# Fitting a nanobody to a mixed surface on a cupin protein

How does a binder satisfy a surface where charged side chains, greasy patches and exposed backbone lie close together? Covering a nonpolar group frees water, but covering a polar one carries a cost unless the binder supplies a new partner. That is the problem posed by our target, a cupin domain-containing protein from Alphaproteobacteria. All structures and binding changes here are computed, not measured.

The target sequence: MERKYTKPVRNIADADLMDFMSPKEKFKAKLCRMGPSIGAEKLGACYTELEPGRKSFPFHVHHVNEEMIYVIEGEGEYRFGPQTYKVGAGDLIAAPAGGPERAHQMTNTGDKALRYLCFSTMYPVDVVEYPDSGKILSYSANPENPAAPRLRHIARPGTSIDYFEGEDD

The starting binder, a nanobody of 116 residues: EVQLVESGGGLVQAGGSLRLSCAASGSSRIFGTMGWYRQAPGKQRVVVASIDNDGDADYSNSVKGRFTISRDNAKNTVYLQMNSLKPEDTAVYYCWLNVLFIEEYWGQGTQVTVSS

Backbone model:
């Protein structure tokens, strides 16, 4: 990897925010991935800005990677499993790996931008469940280019086939 | 919907240079990692180079020192400068965009042919 930044220190004021949004914009955030750019090897850091009323991602849980969120400014609701928690500046928020009971989602419920850092582990293999839609994402990263998938698959569980189908000829 | 449009392919002599461009439509500042894959005749499509939103680049070993990837986030465009081209660089080159492994987009490809 050829890095643009040569120091282990960077201010979020320098973040070059870019758009992440769904077609109907229910999910709409500005993001800047910053951890690897300053030399992080095992932890990701993503600076996020959310406009009032927006959600960043669908309600989801990772089986392997763990996340944490630190709220810099603004007000939101953190949906975690069956519960919802009000969050604001200075709050430290856990998003541990697990099953649907640990699924999480951030919504800006204030009238100003919600600004936060999302930290994560960067394990190159994961399974993500989306309890609201019943979808599962499986992925593994290409070991020679970790930004590229070796495998990426989104489906509902009803597409499973027998282990020996096509094998026991 | 995001569409990726490549340009700049063509026929070039060994030792020559080409510059590929790829523009993403639908948003002026789309978050994600952009890059290039190539597929030689009868071969699998393989990654050539990638560049993230912060400008950090990665290269396959076969192109290091010869190819340079860059991006202009304001134009949602990625570039591949290909120098010291060899006949083994002959392939269809595909622009590619990956958004957090959630979404993946491919261009239709542009032919690069390097004659000896």
């Amino acid at each position: 990897m050829e890095r643009k930044y040569t120091k282990p220190v960077r201010n979020i004021a320098d973040a070059d925010l870019m758009d992440f949004m769904s077609p109907k914009e229910k999910f709409k955030a500005k993001l800047c991935r910053m951890g690897p750019s300053i030399g992080a090897e095992k932890l990701g850091a993503c600076y996020t800005e959310l406009e009032p009323g927006r959600k960043s991602f669908p309600f989801h849980v990772h089986h392997v990677n763990e996340e944490m969120i630190y709220v810099i400014e603004g007000e939101g609701e953190y949906r975690f499993g069956p519960q919802t928690y009000k969050v604001g500046a200075g709050d430290l928020i856990a998003a541990p790996a697990g099953g649907p009971e640990r699924a999480h989602q951030m919504t800006n419920t204030g009238d100003k931008a919600l600004r936060y850092l999302c930290f994560s582990t960067m394990y190159p293999v994961d399974v993500v469940e989306y309890p609201d839609s019943g979808k599962i994402l499986s992925y593994s990263a290409n070991p020679e280019n970790p930004a590229a998938p070796r495998l990426r698959h989104i489906a509902r569980p009803g597409t499973s086939i027998d282990y020996f189908e096509g094998e026991d000829d | 919907e995001v569409q990726l449009v490549e340009s700049g392919g063509g026929l070039v002599q060994a030792g020559g240079s080409l510059r590929l461009s790829c523009a993403a439509s639908g948003s002026s500042r789309i978050f994600g990692t952009m890059g290039w894959y190539r597929q030689a005749p009868g071969k699998q499509r393989v990654v050539v180079a990638s560049i993230d939103n912060d400008g950090d680049a990665d290269y396959s070993n076969s192109v290091k020192g010869r190819f340079t990837i860059s991006r202009d986030n304001a134009k949602n465009t990625v570039y591949l400068q290909m120098n010291s081209l060899k006949p083994e660089d002959t392939a269809v080159y595909y622009c590619w965009l990956n958004v957090l492994f959630i979404e993946e987009y491919w261009g239709q490809g542009t032919q690069v042919t390097v004659s000896s």

Numbering runs sequentially along each chain and follows no antibody scheme. Each variant is made from, and compared with, the best design so far, which we call the incumbent.

## The three CDR loops

Is the Val99Trp variant predicted to be a poorer binder than the starting design?

Result: Yes, much poorer. Val99, in CDR3, rests against the target's Phe20, and with tryptophan there the binder cannot be placed reliably. The large indole may not fit where valine does, though we have no dependable new contacts to confirm it.

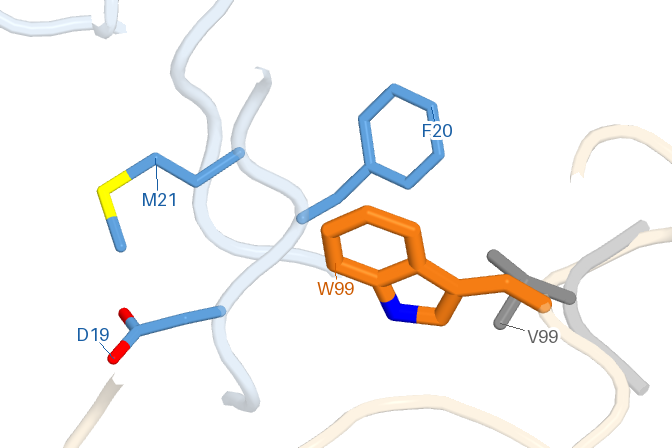
Val99Trp near target Asp19, Phe20 and Met21, with the old side chain gray, the new one orange and target residues blue. Dashes in these pictures mark polar contacts in a single prediction; the text goes by what most predictions agree on, which may be fewer bonds.

What do Arg29Thr and Phe101Leu together do to predicted affinity?

Result: They lower it sharply, leaving no trustworthy binding geometry. Arg29, in CDR1, forms a salt bridge with target Asp16 and hydrogen bonds with the backbone of Leu17 and Asp19. Phe101, in CDR3, covers target Tyr139, Ala141 and Ala147 through Pro149. Losing the charge, the ring or both could be responsible.

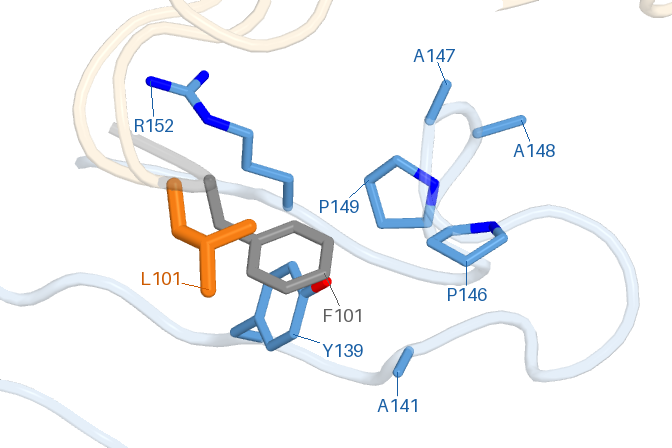
Phe101Leu beside target Tyr139, Ala141, Pro146 through Pro149, and Arg152.

How should we evaluate the effect of Asn53Ile on affinity?

Result: Predicted affinity decreases greatly. Asn53, in CDR2, only grazes target Met18, Cys32 and Arg33, yet the variant has no convincing docked position. Such light contacts do not explain the loss; perhaps the loop needs a shape that a branched, nonpolar residue resists.

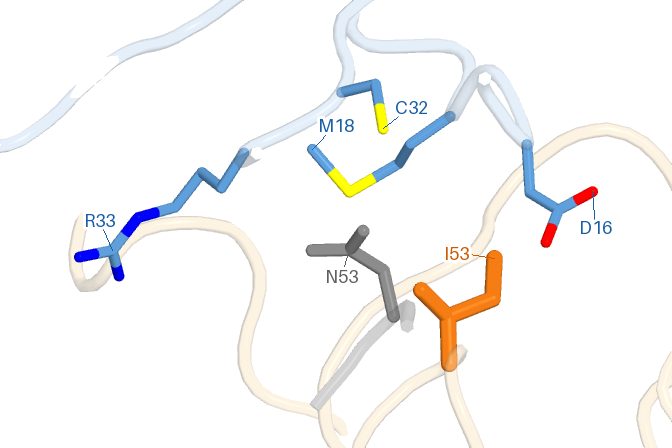
Asn53Ile with target Asp16, Met18, Cys32 and Arg33.

Do Arg29Lys and Asp58Tyr hurt or help modelled binding?

Result: They help, and this variant becomes the incumbent. Lys29 keeps the salt bridge to target Asp16 and the backbone bond to Asp19, trading the Leu17 hydrogen bond for packing against Met18. In CDR2, Asp58 meets only target Met1, whereas Tyr58 also reaches Asn145 and Pro146. A preserved charge and a broader contact surface make chemical sense, but neither replacement is tested alone.

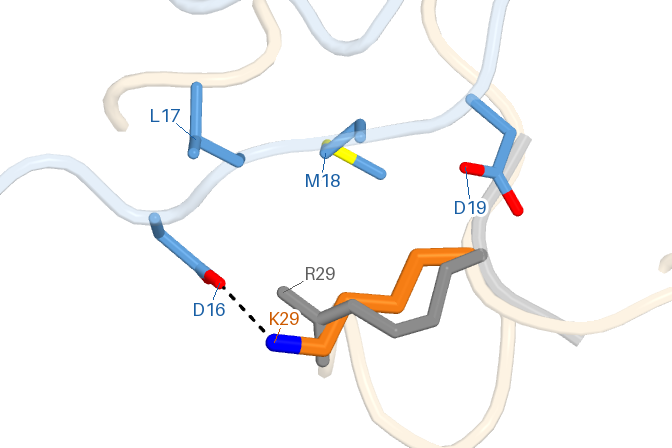
Arg29Lys alongside target Asp16 through Asp19.

Is the variant with Ser50Tyr and Val99Ala expected to bind more poorly than the incumbent?

Result: Yes, far more poorly. Ser50, in CDR2, hydrogen bonds to target Asn145; Tyr50 leans on Pro146 instead. The binder's Tyr58 loses both of those residues, and its Trp96 moves from target Ala148 to Ala147. Ala99 still reaches target Phe20, with less side chain to offer. Crowding at position 50 and thinner packing at 99 are both plausible causes.

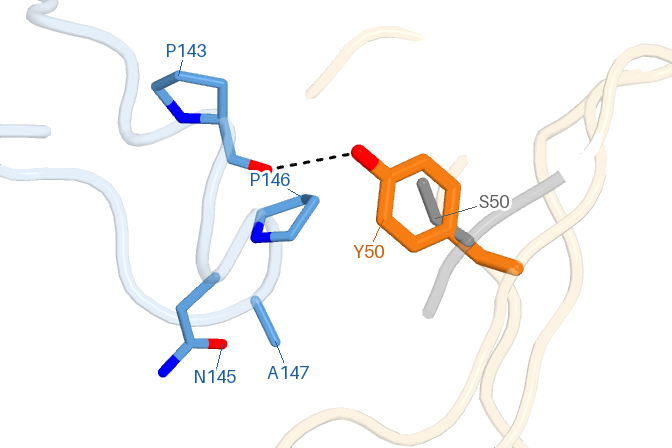
Ser50Tyr next to target Pro143, Asn145, Pro146 and Ala147.

## CDR3 beside the target's Pro149 and Arg152

What does Glu104Asp do to computed affinity?

Result: It lowers it. The incumbent's Glu104 just brushes target Pro149 and Arg152, while Asp104 makes a salt bridge with Arg152. Other contacts appear too, including a bridge from binder Asp52 to target Arg33. However, binder Asn98 loses its hydrogen bond to the backbone of target Ala147, and Phe101 leaves Ala141 and Ala147. The new charge pairs apparently fail to repay the disturbance to CDR3.

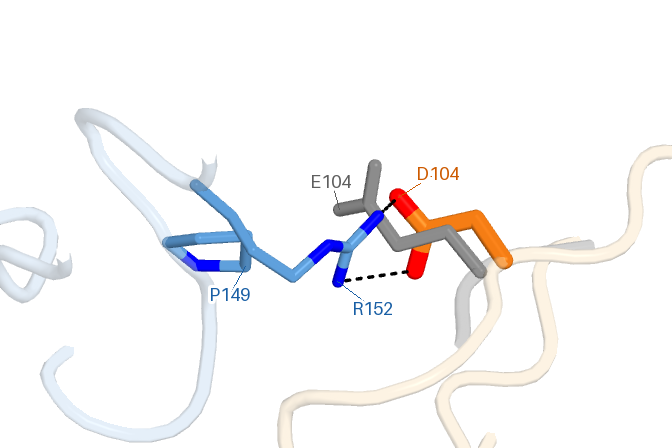
Glu104Asp with target Pro149 and Arg152.

How would you judge the effect of Glu104Ile on affinity?

Result: Predicted affinity increases, and Ile104 is carried forward. Isoleucine lies against target Pro149 and Arg152, which glutamate scarcely reaches. The binder's framework Tyr37 gains a hydrogen bond to target Asn142 and contact with Ala148, and its Phe31 picks up target Cys32, although Tyr58 and Phe101 give up some packing. A proline ring and an arginine's hydrocarbon stem probably suit a nonpolar neighbor better than either acid.

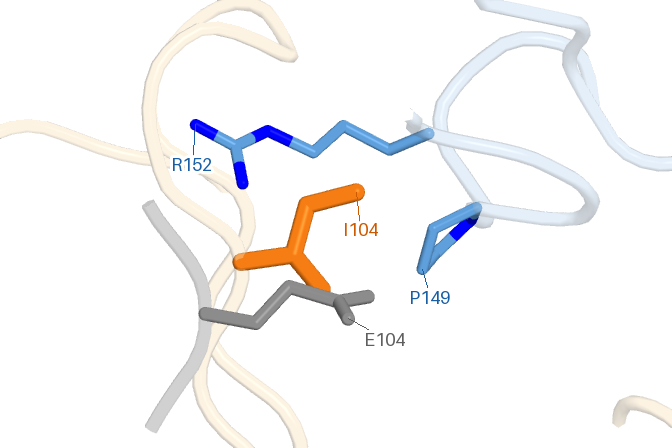
Glu104Ile with target Pro149 and Arg152.

## Around the target's N-terminal region

Do Phe31Lys and Val99Gln help or hurt predicted binding?

Result: They hurt badly, and no reliable complex emerges. Phe31, in CDR1, sits among target Met18, Leu31, Cys32 and Arg33 while pairing its backbone with Asp19; Val99 meets target Phe20. Both replacements put polar groups against largely nonpolar surface, a likely penalty that we cannot divide between them.

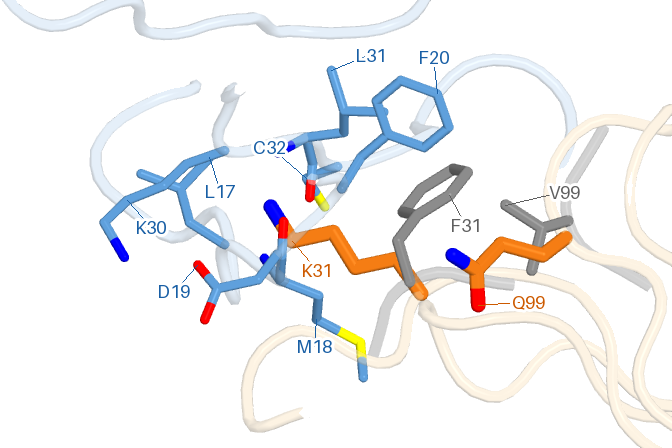
Phe31Lys and Val99Gln laid onto the incumbent's pose, with target Leu17 through Phe20 and Lys30 through Cys32.

Does the variant carrying Gly55Ala and Asp56Val come out as a poorer binder?

Result: No, it is predicted to be a better one, and becomes the incumbent. In CDR2, Gly55 hardly reaches target Glu2 and Lys4, whereas Ala55 rests on Lys4. Asp56 contacts target Met1, Arg3 and Ser37 and hydrogen bonds to the backbone of Lys4 and Ser37; Val56 simply nestles against Pro36 and Ser37. Binder Asn53 also gains packing with target Arg33. For the pair, compact nonpolar contact seems to outweigh the lost hydrogen bonds.

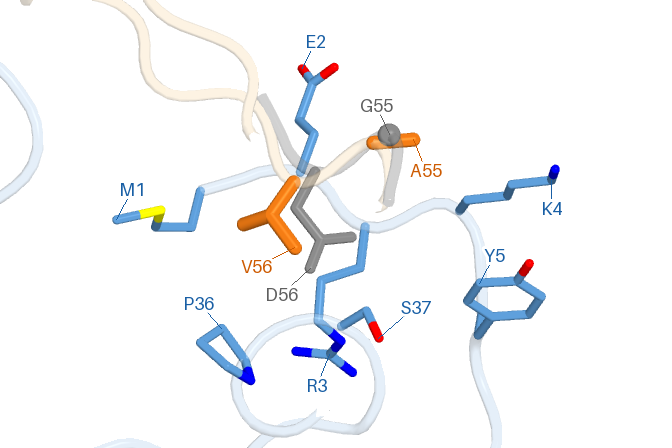
Gly55Ala and Asp56Val with target Met1 through Tyr5, Pro36 and Ser37.

What happens to expected affinity with Ile30Ala?

Result: It falls. Either residue at this CDR1 position makes only glancing contact with target Met18 and Asp19, so the contacts offer no explanation. Isoleucine might support the loop's own shape.

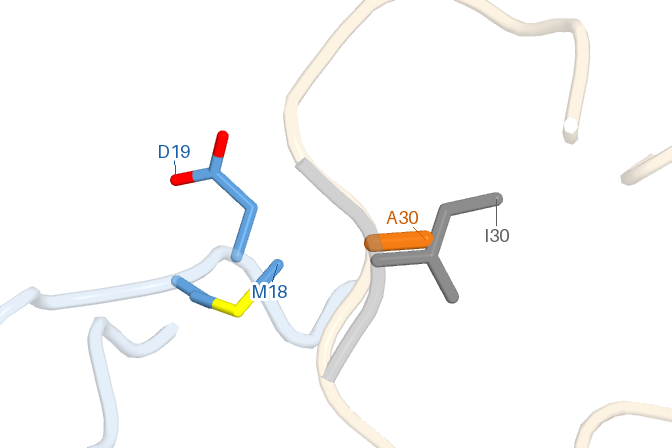
Ile30Ala near target Met18 and Asp19.

## Across the binding face

What is your assessment of the effect of Asp54His with Ile102Gln on affinity?

Result: Computed affinity decreases steeply. Asp54, in CDR2, has a salt bridge to target Arg10 and a hydrogen bond to Ser37. His54 exchanges these for hydrogen bonds to Arg10 and the Arg33 backbone, while binder Asn53 loses its hold on Arg33. In CDR3, Gln102 retains isoleucine's contact with target Phe20 and its backbone bond to Arg152, but loses Phe57. Either the missing charge pair or the reduced hydrophobic contact could matter.

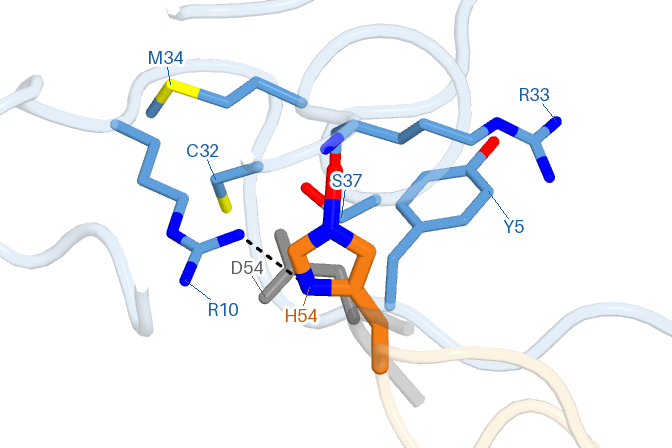
Asp54His among target Tyr5, Arg10, Cys32, Arg33, Met34 and Ser37.

Would you say Ala57Thr hurts or helps binding?

Result: Neither; predicted binding is about the same, and the incumbent keeps Ala57. Both residues hydrogen bond to target Glu2 backbone to backbone, a contact that presumably depends little on this CDR2 side chain.

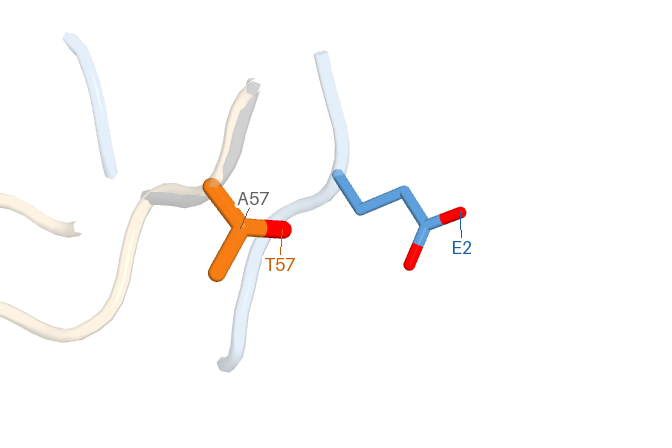
Ala57Thr beside target Glu2.

Is the variant with Ile30Phe and Tyr59Pro a poorer predicted binder than the incumbent?

Result: Yes, poorer. Phe30, like isoleucine, merely skims target Met18 and Asp19, and Pro59 in CDR2 keeps tyrosine's contact with target Glu2. Binder Trp106 loses target Pro149, while a few contacts form elsewhere. None of this clearly explains the decline, though proline may strain the backbone or phenylalanine may unsettle CDR1.

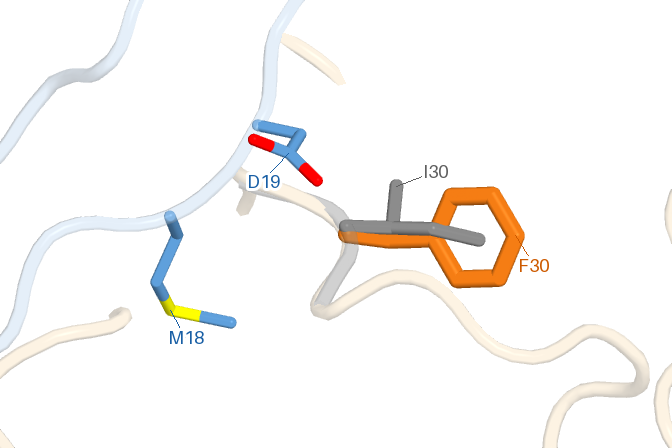
Ile30Phe near target Met18 and Asp19.

What do Phe31Trp and Asp52Glu do to modelled affinity?

Result: They lower it greatly. Trp31 keeps phenylalanine's partners and adds target Phe20. In CDR2, Asp52 only grazes target Pro36, whereas Glu52 reaches Ala147 and forms a salt bridge with Arg33. But the binder shifts: its Tyr37 loses target Ala148 and a hydrogen bond to the Pro149 backbone, and its Asn53 loses one to the Arg33 backbone. The larger side chains may buy local contacts at the expense of overall fit.

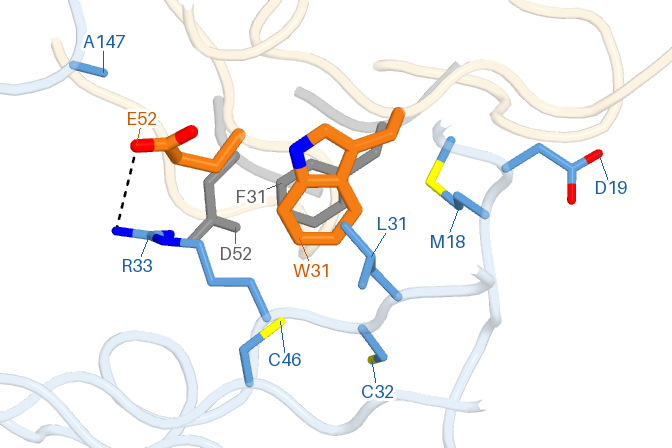
Phe31Trp and Asp52Glu with target residues including Met18, Leu31, Cys32, Arg33 and Ala147.

How do you rate the effect of Ala57Arg with Phe101Val on affinity?

Result: Predicted affinity decreases. Arg57 preserves the backbone bond to target Glu2. Phe101 spans target Tyr139, Ala141 and Pro149, but Val101 reaches only Tyr139. The lost ring is the natural suspect, although tolerance of threonine at position 57 does not clear arginine.

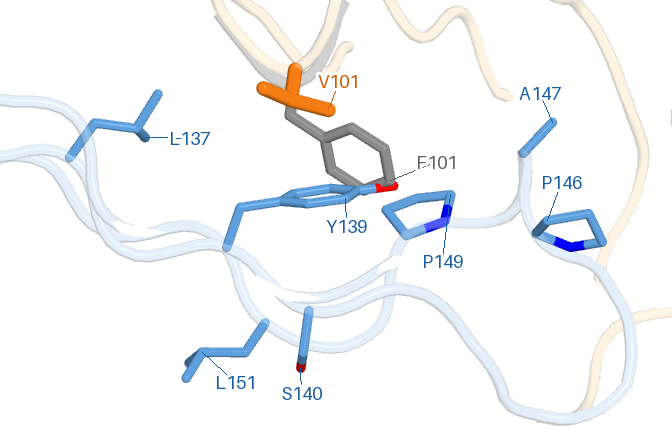
Phe101Val with target residues including Leu137, Tyr139, Pro149 and Leu151.

## The whole interface

The best design carries Arg29Lys, Gly55Ala, Asp56Val, Asp58Tyr and Glu104Ile. It is predicted to bind far better than the start, with a confidently modelled interface.

Its sequence: EVQLVESGGGLVQAGGSLRLSCAASGSSKIFGTMGWYRQAPGKQRVVVASIDNDAVAYYSNSVKGRFTISRDNAKNTVYLQMNSLKPEDTAVYYCWLNVLFIEIYWGQGTQVTVSS

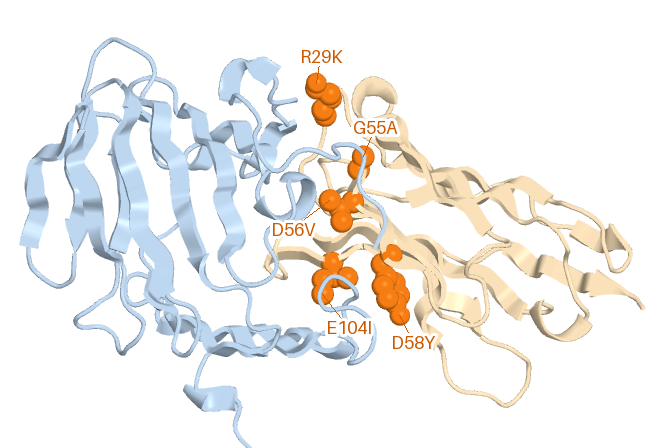
The final complex, with the target pale blue, the binder pale orange and side chains that differ from the start shown as orange spheres.

So what does this target want? The predictions favor closely sized hydrophobic side chains: Phe31 against target Met18 and Leu31, Val99 and Ile102 against target Phe20, and Phe101 across target Tyr139, Ala141 and Pro149. Around these, the favored design pairs a positive residue at 29 with target Asp16 and an acid at 54 with target Arg10, while small polar Ser50 and Asn53 supply hydrogen bonds.

The predictions also favor nonpolar packing at binder position 104 and, on evidence from paired replacements, compact nonpolar residues at 55 and 56 and tyrosine at 58. They argue against tryptophan at 99, isoleucine at 53, alanine at 30 and aspartate at 104, and less directly against shrinking Phe101, enlarging positions 31, 50 or 52, or making the hydrophobic contacts polar. They do not favor an added salt bridge that comes with a disturbed fit elsewhere.